The target is an ImmA/IrrE family metallo-endopeptidase from Lacticaseibacillus, or possibly one domain of it. The site is a mostly helical surface where hydrophobic side chains lie among charged ones, and the binder is a nanobody of 119 residues. All structures and binding changes here come from computation, and none has been checked by experiment.

Target sequence: MTNNDRDDIIPYLIHRYGSADPFKIAEQLNVDVRWTDLGGEVLGRTRNLFGQPIVMLDFSIRESLKKYFVMGHELGHVLLHADVGGYYKMVPHGDDRAEAQADAFGKELMIWLFQEDYGRLPDTYGDLVHAYGCPEM

Starting nanobody: QVQLVESGGGLVQAGGSLRLSCAASGSILSIDYSGWYRQAPGKQRELVATIFAGGFIIYADSVKGRFTISRDNAKNTVYLQMNSLKPEDTAVYYCRHKKYLFGGSDDYWGQGTQVTVSS

Modelled complex:
Amino acid sequence: MTNNDRDDIIPYLIHRYGSADPFKIAEQLNVDVRWTDLGGEVLGRTRNLFGQPIVMLDFSIRESLKKYFVMGHELGHVLLHADVGGYYKMVPHGDDRAEAQADAFGKELMIWLFQEDYGRLPDTYGDLVHAYGCPEM
Amino acid sequence: QVQLVESGGGLVQAGGSLRLSCAASGSILSIDYSGWYRQAPGKQRELVATIFAGGFIIYADSVKGRFTISRDNAKNTVYLQMNSLKPEDTAVYYCRHKKYLFGGSDDYWGQGTQVTVSS
Repeated sequence: MTNNDRDDIIPYLIHRYGSADPFKIAEQLNVDVRWTDLGGEVLGRTRNLFGQPIVMLDFSIRESLKKYFVMGHELGHVLLHADVGGYYKMVPHGDDRAEAQADAFGKELMIWLFQEDYGRLPDTYGDLVHAYGCPEM
Repeated sequence: QVQLVESGGGLVQAGGSLRLSCAASGSILSIDYSGWYRQAPGKQRELVATIFAGGFIIYADSVKGRFTISRDNAKNTVYLQMNSLKPEDTAVYYCRHKKYLFGGSDDYWGQGTQVTVSS
């Protein structure tokens, strides 16, 4: 492991909080995680209420391994994009850059979680799709 | 090319205060997070405080309640207010700006500023 891994934010969070599980990290960061009805097409949403970050997850993924990728994606929004909290962007295309950053954050976190859960690195991206519902290529 | 310049370090007695500044020169289009790290002789560099682009802040347990990180986006400057300083805070303090998507990144480090806390 290089010095870059120890300095990077995701390995730092994992080391400090003892797990790559995004629900555990959210708890340690005092992020309020709630299960609600988001209509099934939106699976996660990040809001900021009075300085408190809130992640809302759709009930349809509560018993699905996909909740791990979605929660990791929303953690990316909490850390990188809290200024857009308070509403979901209703413009059809939204902020593609912000979504790409949150996807990258979630995918990297799932690589670490896979190593924690399976004792090895994933062999292919398909391992993450299967294990945690990362988006298909 | 971006250069980070730290200032505000020096010698201070225990219980005193210092304010570190980290000014960025050049164009920084976006930053995912900024932070302060420190390294004492013979020890590994450690994170002291991080401020994320969205405003979320994380402190190392050893400095929580004593140090405050802040950012002035208009001046491209990040600050570390260090209060109630202790001899164990003695280290070279480094400013960092990180801009990346995973798989590729710009990682900017300052040259460091010495903080020495005498008892």

Residues are numbered sequentially along each chain, not by an antibody scheme. Mutations are always in the binder, and each step is made on the running best and compared with it.

Step 1 is Y33L/G54F/F102Y. Tyr33 in CDR1 rests on target Ile9, Gly54 in CDR2 makes backbone-to-backbone hydrogen bonds with target Leu79 and Leu80, and Phe102 in CDR3 lies against target Ala104 and Glu108. The combination is predicted to weaken binding sharply. The variant cannot be placed reliably on the target, so there are no new contacts to read, and no single mutation can be blamed.

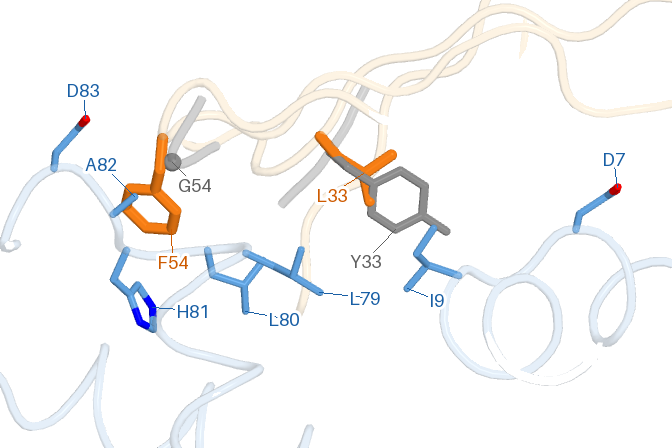
G54F and Y33L laid onto the earlier pose near target Ile9, Leu79 and Leu80, with old side chains gray, new ones orange and target residues blue. Only one of the repeated predictions is pictured each time, with dashes for its possible hydrogen bonds; only those that persist from model to model count as bonds in the text.

Step 2, A53M/G54T/I58Y, stays within CDR2. Ala53 only grazes target Leu79, Leu80 and Asp83, Gly54 supplies its backbone bonds, and Ile58 contacts target Leu29. This variant scores far below the starting design, and its position is again uncertain. All three side chains grow, which may crowd a closely fitted loop.

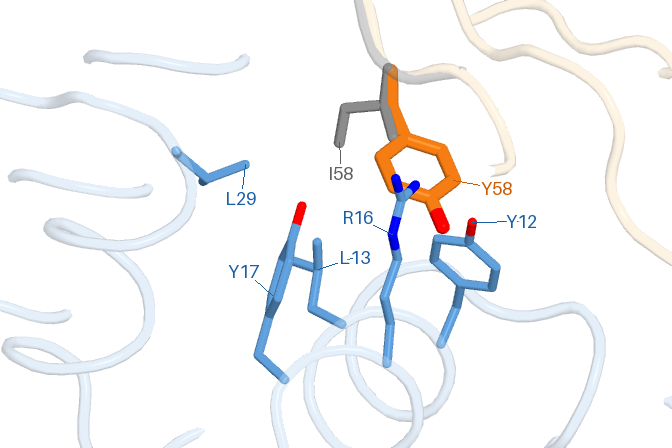
I58Y laid onto the earlier pose, with target Tyr12, Arg16 and Leu29.

Step 3 tests G54Y alone, at the glycine bonded to target Leu79 and Leu80. It is computed to be strongly unfavorable and yields no trustworthy complex. Glycine lets backbones approach closely and adopts angles that other residues find costly, so a side chain here probably spoils the fit.

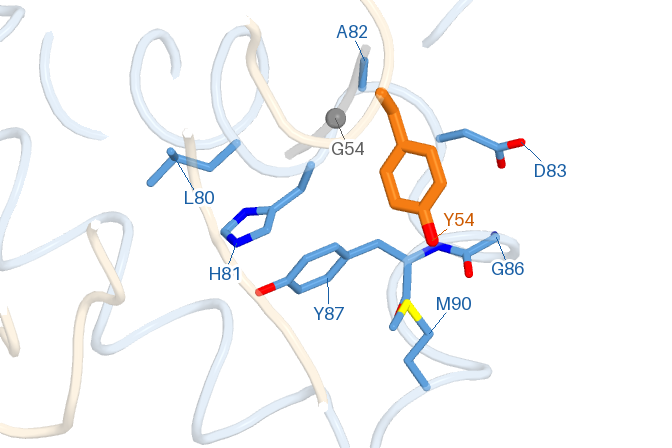
G54Y beside target Leu80, His81, Ala82 and Asp83.

Step 4 is D32N/F102T. Asp32 in CDR1 touches target Leu80 and hydrogen-bonds to target Gln101, while Phe102 covers target Ala104 and Glu108. The pair is predicted to strengthen binding greatly and becomes the running best. Asn32 keeps the Leu80 contact without the Gln101 bond, Thr102 hydrogen-bonds to Glu108, and binder Leu101 now reaches target Ile9, Leu80 and Phe105. Removing a charge beside a leucine may help, as may the better seating of CDR3, but the two mutations cannot be credited separately.

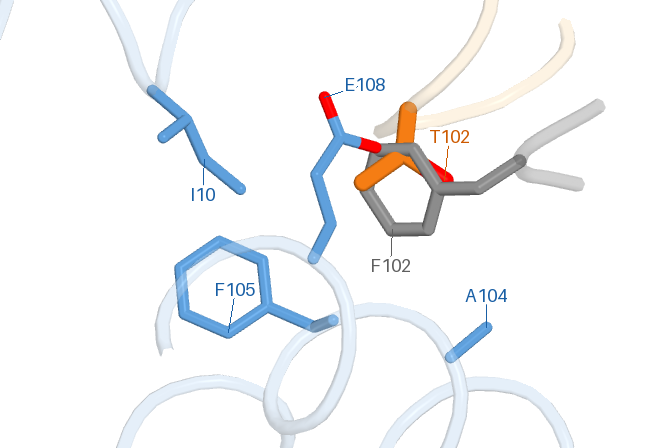
F102T near target Ala104, Phe105 and Glu108, with the old binder laid onto the new pose.

Step 5 brings N32M/A53Y/G54R. All three original residues sit by target Leu80: Asn32 against it, Ala53 just brushing it and Leu79, and Gly54 bonded to its backbone. The set is expected to hurt badly, and no dependable binding geometry emerges. Losing Gly54 could be enough, though the added bulk at 32 and 53 may contribute.

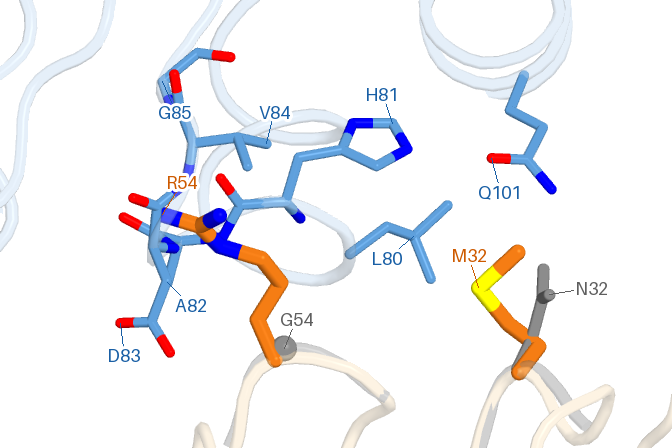
G54R and N32M laid onto the earlier pose, with target Leu80, His81, Asp83 and Gln101.

Step 6 is G54I/L101I, changing the glycine bonded to target Leu80 and the leucine that meets target Ile9, Leu80 and Phe105. It scores far below the running best, with no reliable placement. Isoleucine branches close to the backbone and is likely a poor stand-in for glycine. The effect of L101I itself remains unknown.

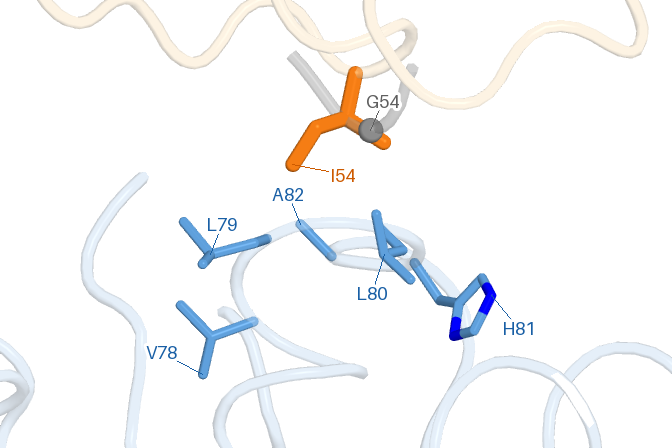
G54I next to target Val78, Leu79, Leu80 and His81.

In step 7, Y33D/Y59P, the mutations replace the ring resting on target Ile9 and a CDR2 tyrosine whose backbone bonds to target Arg16. Binding is predicted to weaken greatly. The nanobody settles differently, with Asp33 scarcely reaching Ile9 and the Pro59 backbone bonding to target Tyr12 and Arg16. Binder Ile58 moves from target Leu29 to Tyr12 and Arg16, while binder Gly54 loses its bond and Leu101 leaves Ile9. A carboxylate is a poor partner for isoleucine, which may explain the loss, although the proline could also distort CDR2.

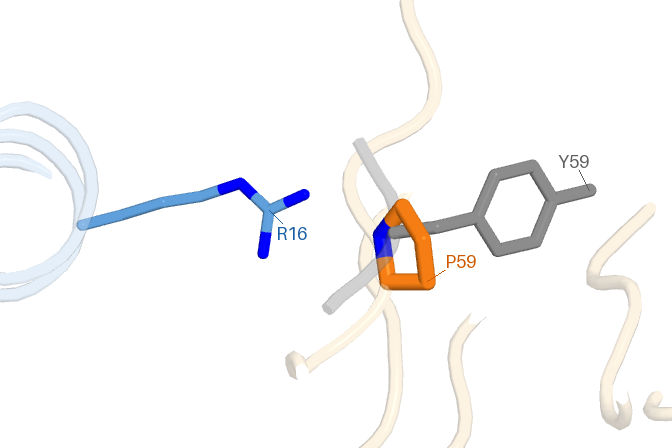
Y59P beside target Arg16.

Step 8 is A53G/F56I/T102S. Ala53 skims target Leu79 and Leu80, Phe56 in CDR2 lies on target Leu29, Val78 and Leu79, and Thr102 bonds to target Glu108. Together they are computed to be favorable and are carried forward as the running best. Gly53 forms backbone bonds with target Leu79 and Ala82, Ile56 retains Leu29 and Leu79, and Ser102 has no lasting contact. Binder Asn32 gains bonds to target Leu80 and Gln101, while Gly54 loses its Leu80 bond and binder Arg96 its salt bridge to target Asp8. A slimmer CDR2 plausibly nestles closer, but no mutation is isolated.

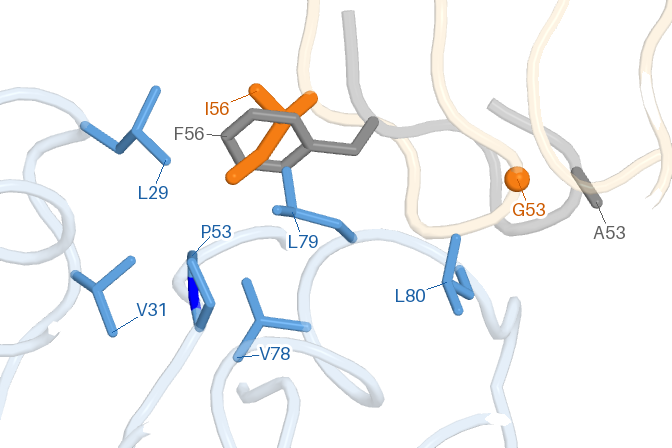
F56I and A53G with target Leu29, Val78, Leu79 and Leu80.

Step 9 tries I56K/Y100I. Ile56 contacts target Leu29 and Leu79. Tyr100 in CDR3 by now lies across target Leu80, Gln101, Ala104 and Phe105, hydrogen-bonding to Gln101, Ala104 and Glu108. This pair is expected to hurt considerably. Lys56 still touches both leucines and bonds to the Leu29 backbone, but Ile100 keeps only Leu80 and Gln101. The loss of tyrosine's reach and hydroxyl is a likely cause, and a charge among leucines may add to it.

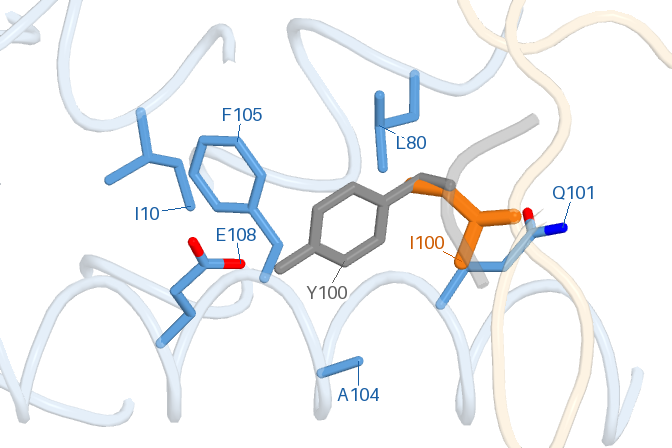
Y100I with target Leu80, Gln101, Ala104, Phe105 and Glu108.

Step 10, G53A/Y100S, alters the same tyrosine and the glycine bonded to target Leu79 and Ala82. The variant scores below the running best. Ala53 keeps the Leu79 bond and touches target Leu80 but loses Ala82, and Ser100 makes no persistent contact. Binder Leu101 moves onto target Leu80 and Phe105, perhaps partly filling the gap left by the ring. Even so, binder Asn32 loses its hydrogen bonds.

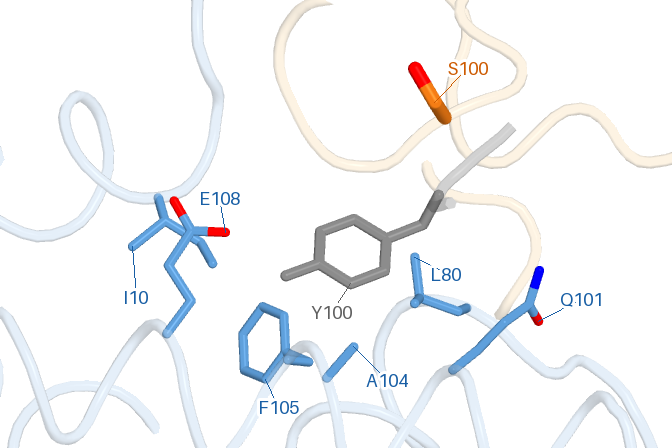
Y100S with target Leu80, Gln101, Phe105 and Glu108.

Step 11 is K98F. Lys98 in CDR3 formed a salt bridge with target Asp8 in the starting design but no longer holds any contact consistently. The mutation is predicted to strengthen binding and joins the running best. Phe98 does not engage the target either. Binder Arg96 regains its salt bridge with Asp8, while binder Asn32 and Tyr100 lose their bonds to the backbones of target Leu80 and Ala104. The benefit appears indirect, and the contacts do not clearly explain it.

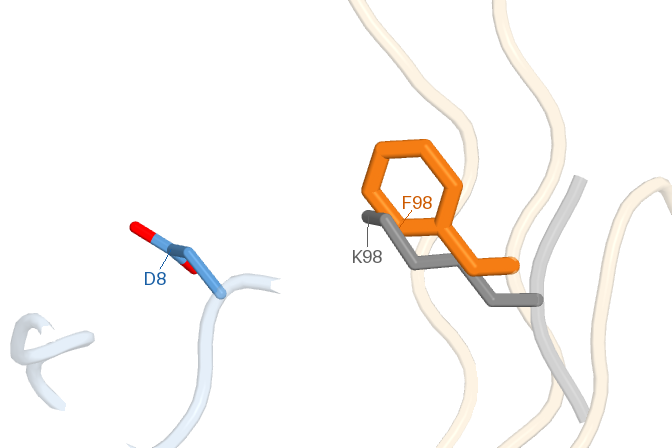
K98F near target Asp8.

Step 12 makes G54N, where the glycine now bonds to the backbone of target Leu79. It is computed to be highly unfavorable. Asn54 keeps that bond, touches target Val78 and Leu79, and adds a bond to the Val78 backbone. However, binder Gly53 loses target Ala82 and Ile56 loses target Leu29. Even a modest side chain seems to unsettle its neighbors, so added contacts need not mean a better design.

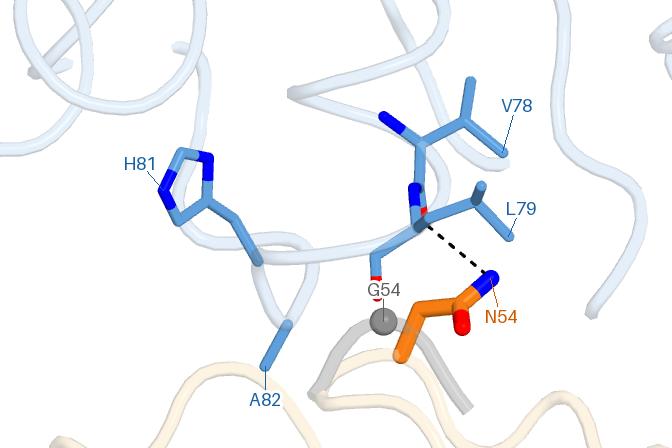
G54N with target Val78, Leu79, His81 and Ala82.

Step 13 is D107N, at a CDR3 aspartate with no regular partner on the target. Predicted binding is essentially unchanged, and the running best keeps Asp107. Asn107 also stays clear of the target, which suggests that this charge matters little. The bond from binder Gly53 to target Ala82 disappears without evident cost, so that bond alone is unlikely to explain step 12.

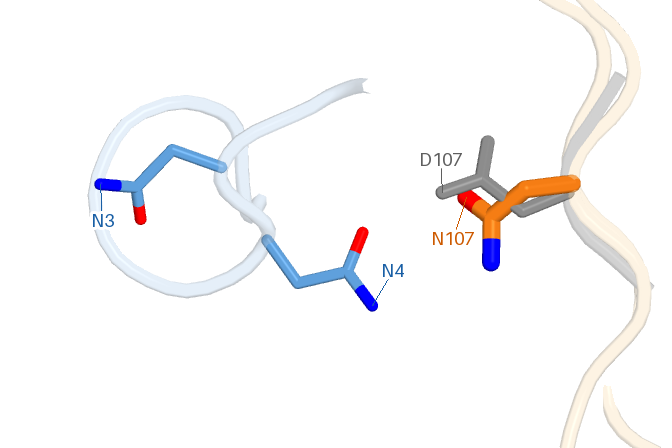
D107N near target Asn3 and Asn4.

Step 14 combines Y33L/F52A/G54R. Tyr33 and CDR2's Phe52 both rest on target Ile9, Phe52 also meets target Leu79, and Gly54 bonds to that leucine's backbone. The variant scores far below the running best and cannot be positioned with any certainty. Removing both rings probably uncovers hydrophobic surface, but the change at 54 could account for the result by itself.

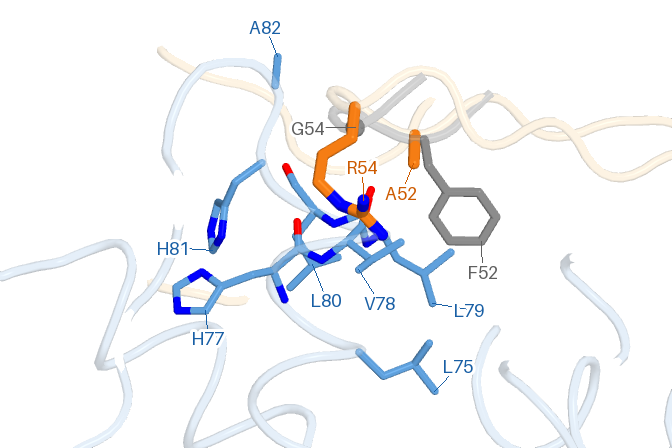
G54R and F52A laid onto the earlier pose, with target Val78, Leu79, Leu80 and His81.

Step 15 applies G54Y to the current background, replacing the glycine bonded to target Leu79. Binding is predicted to weaken markedly. The nanobody shifts, and Tyr54 lies against target Thr46, Asn48, Pro53, Val78 and Ala82. The Leu79 bond at this position is lost, as is the salt bridge from binder Arg96 to target Asp8. The ring apparently finds room only by displacing the rest of the interface.

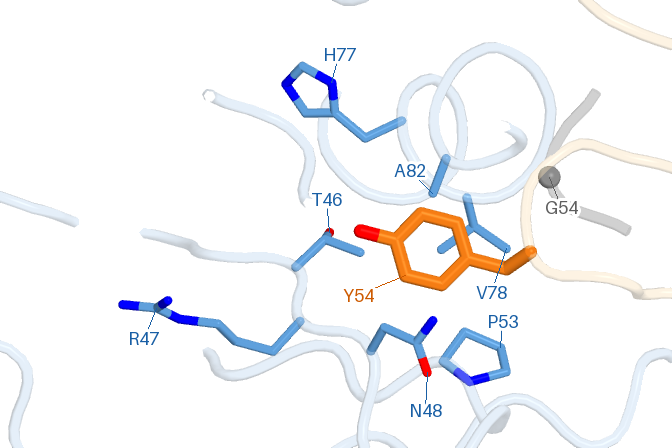
G54Y among target Thr46, Asn48, Pro53, Val78 and Ala82.

The best design overall comes from step 11 and carries D32N/A53G/F56I/K98F/F102S. It scores far above the starting nanobody, and its interface is predicted with confidence.

Final nanobody: QVQLVESGGGLVQAGGSLRLSCAASGSILSINYSGWYRQAPGKQRELVATIFGGGIIIYADSVKGRFTISRDNAKNTVYLQMNSLKPEDTAVYYCRHFKYLSGGSDDYWGQGTQVTVSS

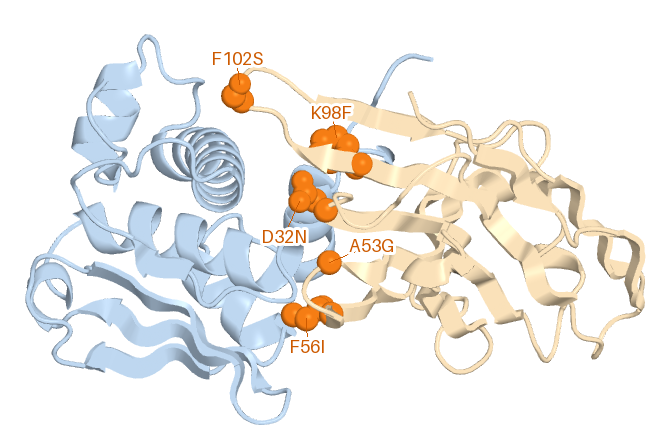
The final complex, with the target pale blue, the binder pale orange and side chains that differ from the start shown as orange spheres.

Against this target, the predictions favor a slim CDR2 whose backbone pairs with the stretch from target Leu79 to Ala82. Glycine at binder position 54 is the clearest preference, and glycine at 53 belongs to a favorable set. Around them, the modelled interface uses hydrophobic side chains: Tyr33 and Phe52 on target Ile9, and Phe52 and Ile56 on target Leu79, with Ile56 also reaching Leu29. Binder Tyr100 supplies a ring for target Leu80 and Phe105 and a hydroxyl for Glu108. Neutral Asn32, a small polar residue at 102 and Phe98 are also favored, though only the last was tested alone.

The polar edge of the site is met by binder Arg45 and Arg96 at target Asp7 and Asp8, and by binder Asp61 at target Arg16. Framework residues Tyr37, Gln44, Leu47 and Trp109 add contacts at target Arg6, Asp7 and Tyr12. None of these binder positions was varied, so their roles rest on the modelled structure. The predictions argue most firmly against a side chain at 54 and, from combined mutations only, against shrinking Tyr100 or placing charges at 33 and 56 beside the target's hydrophobic residues.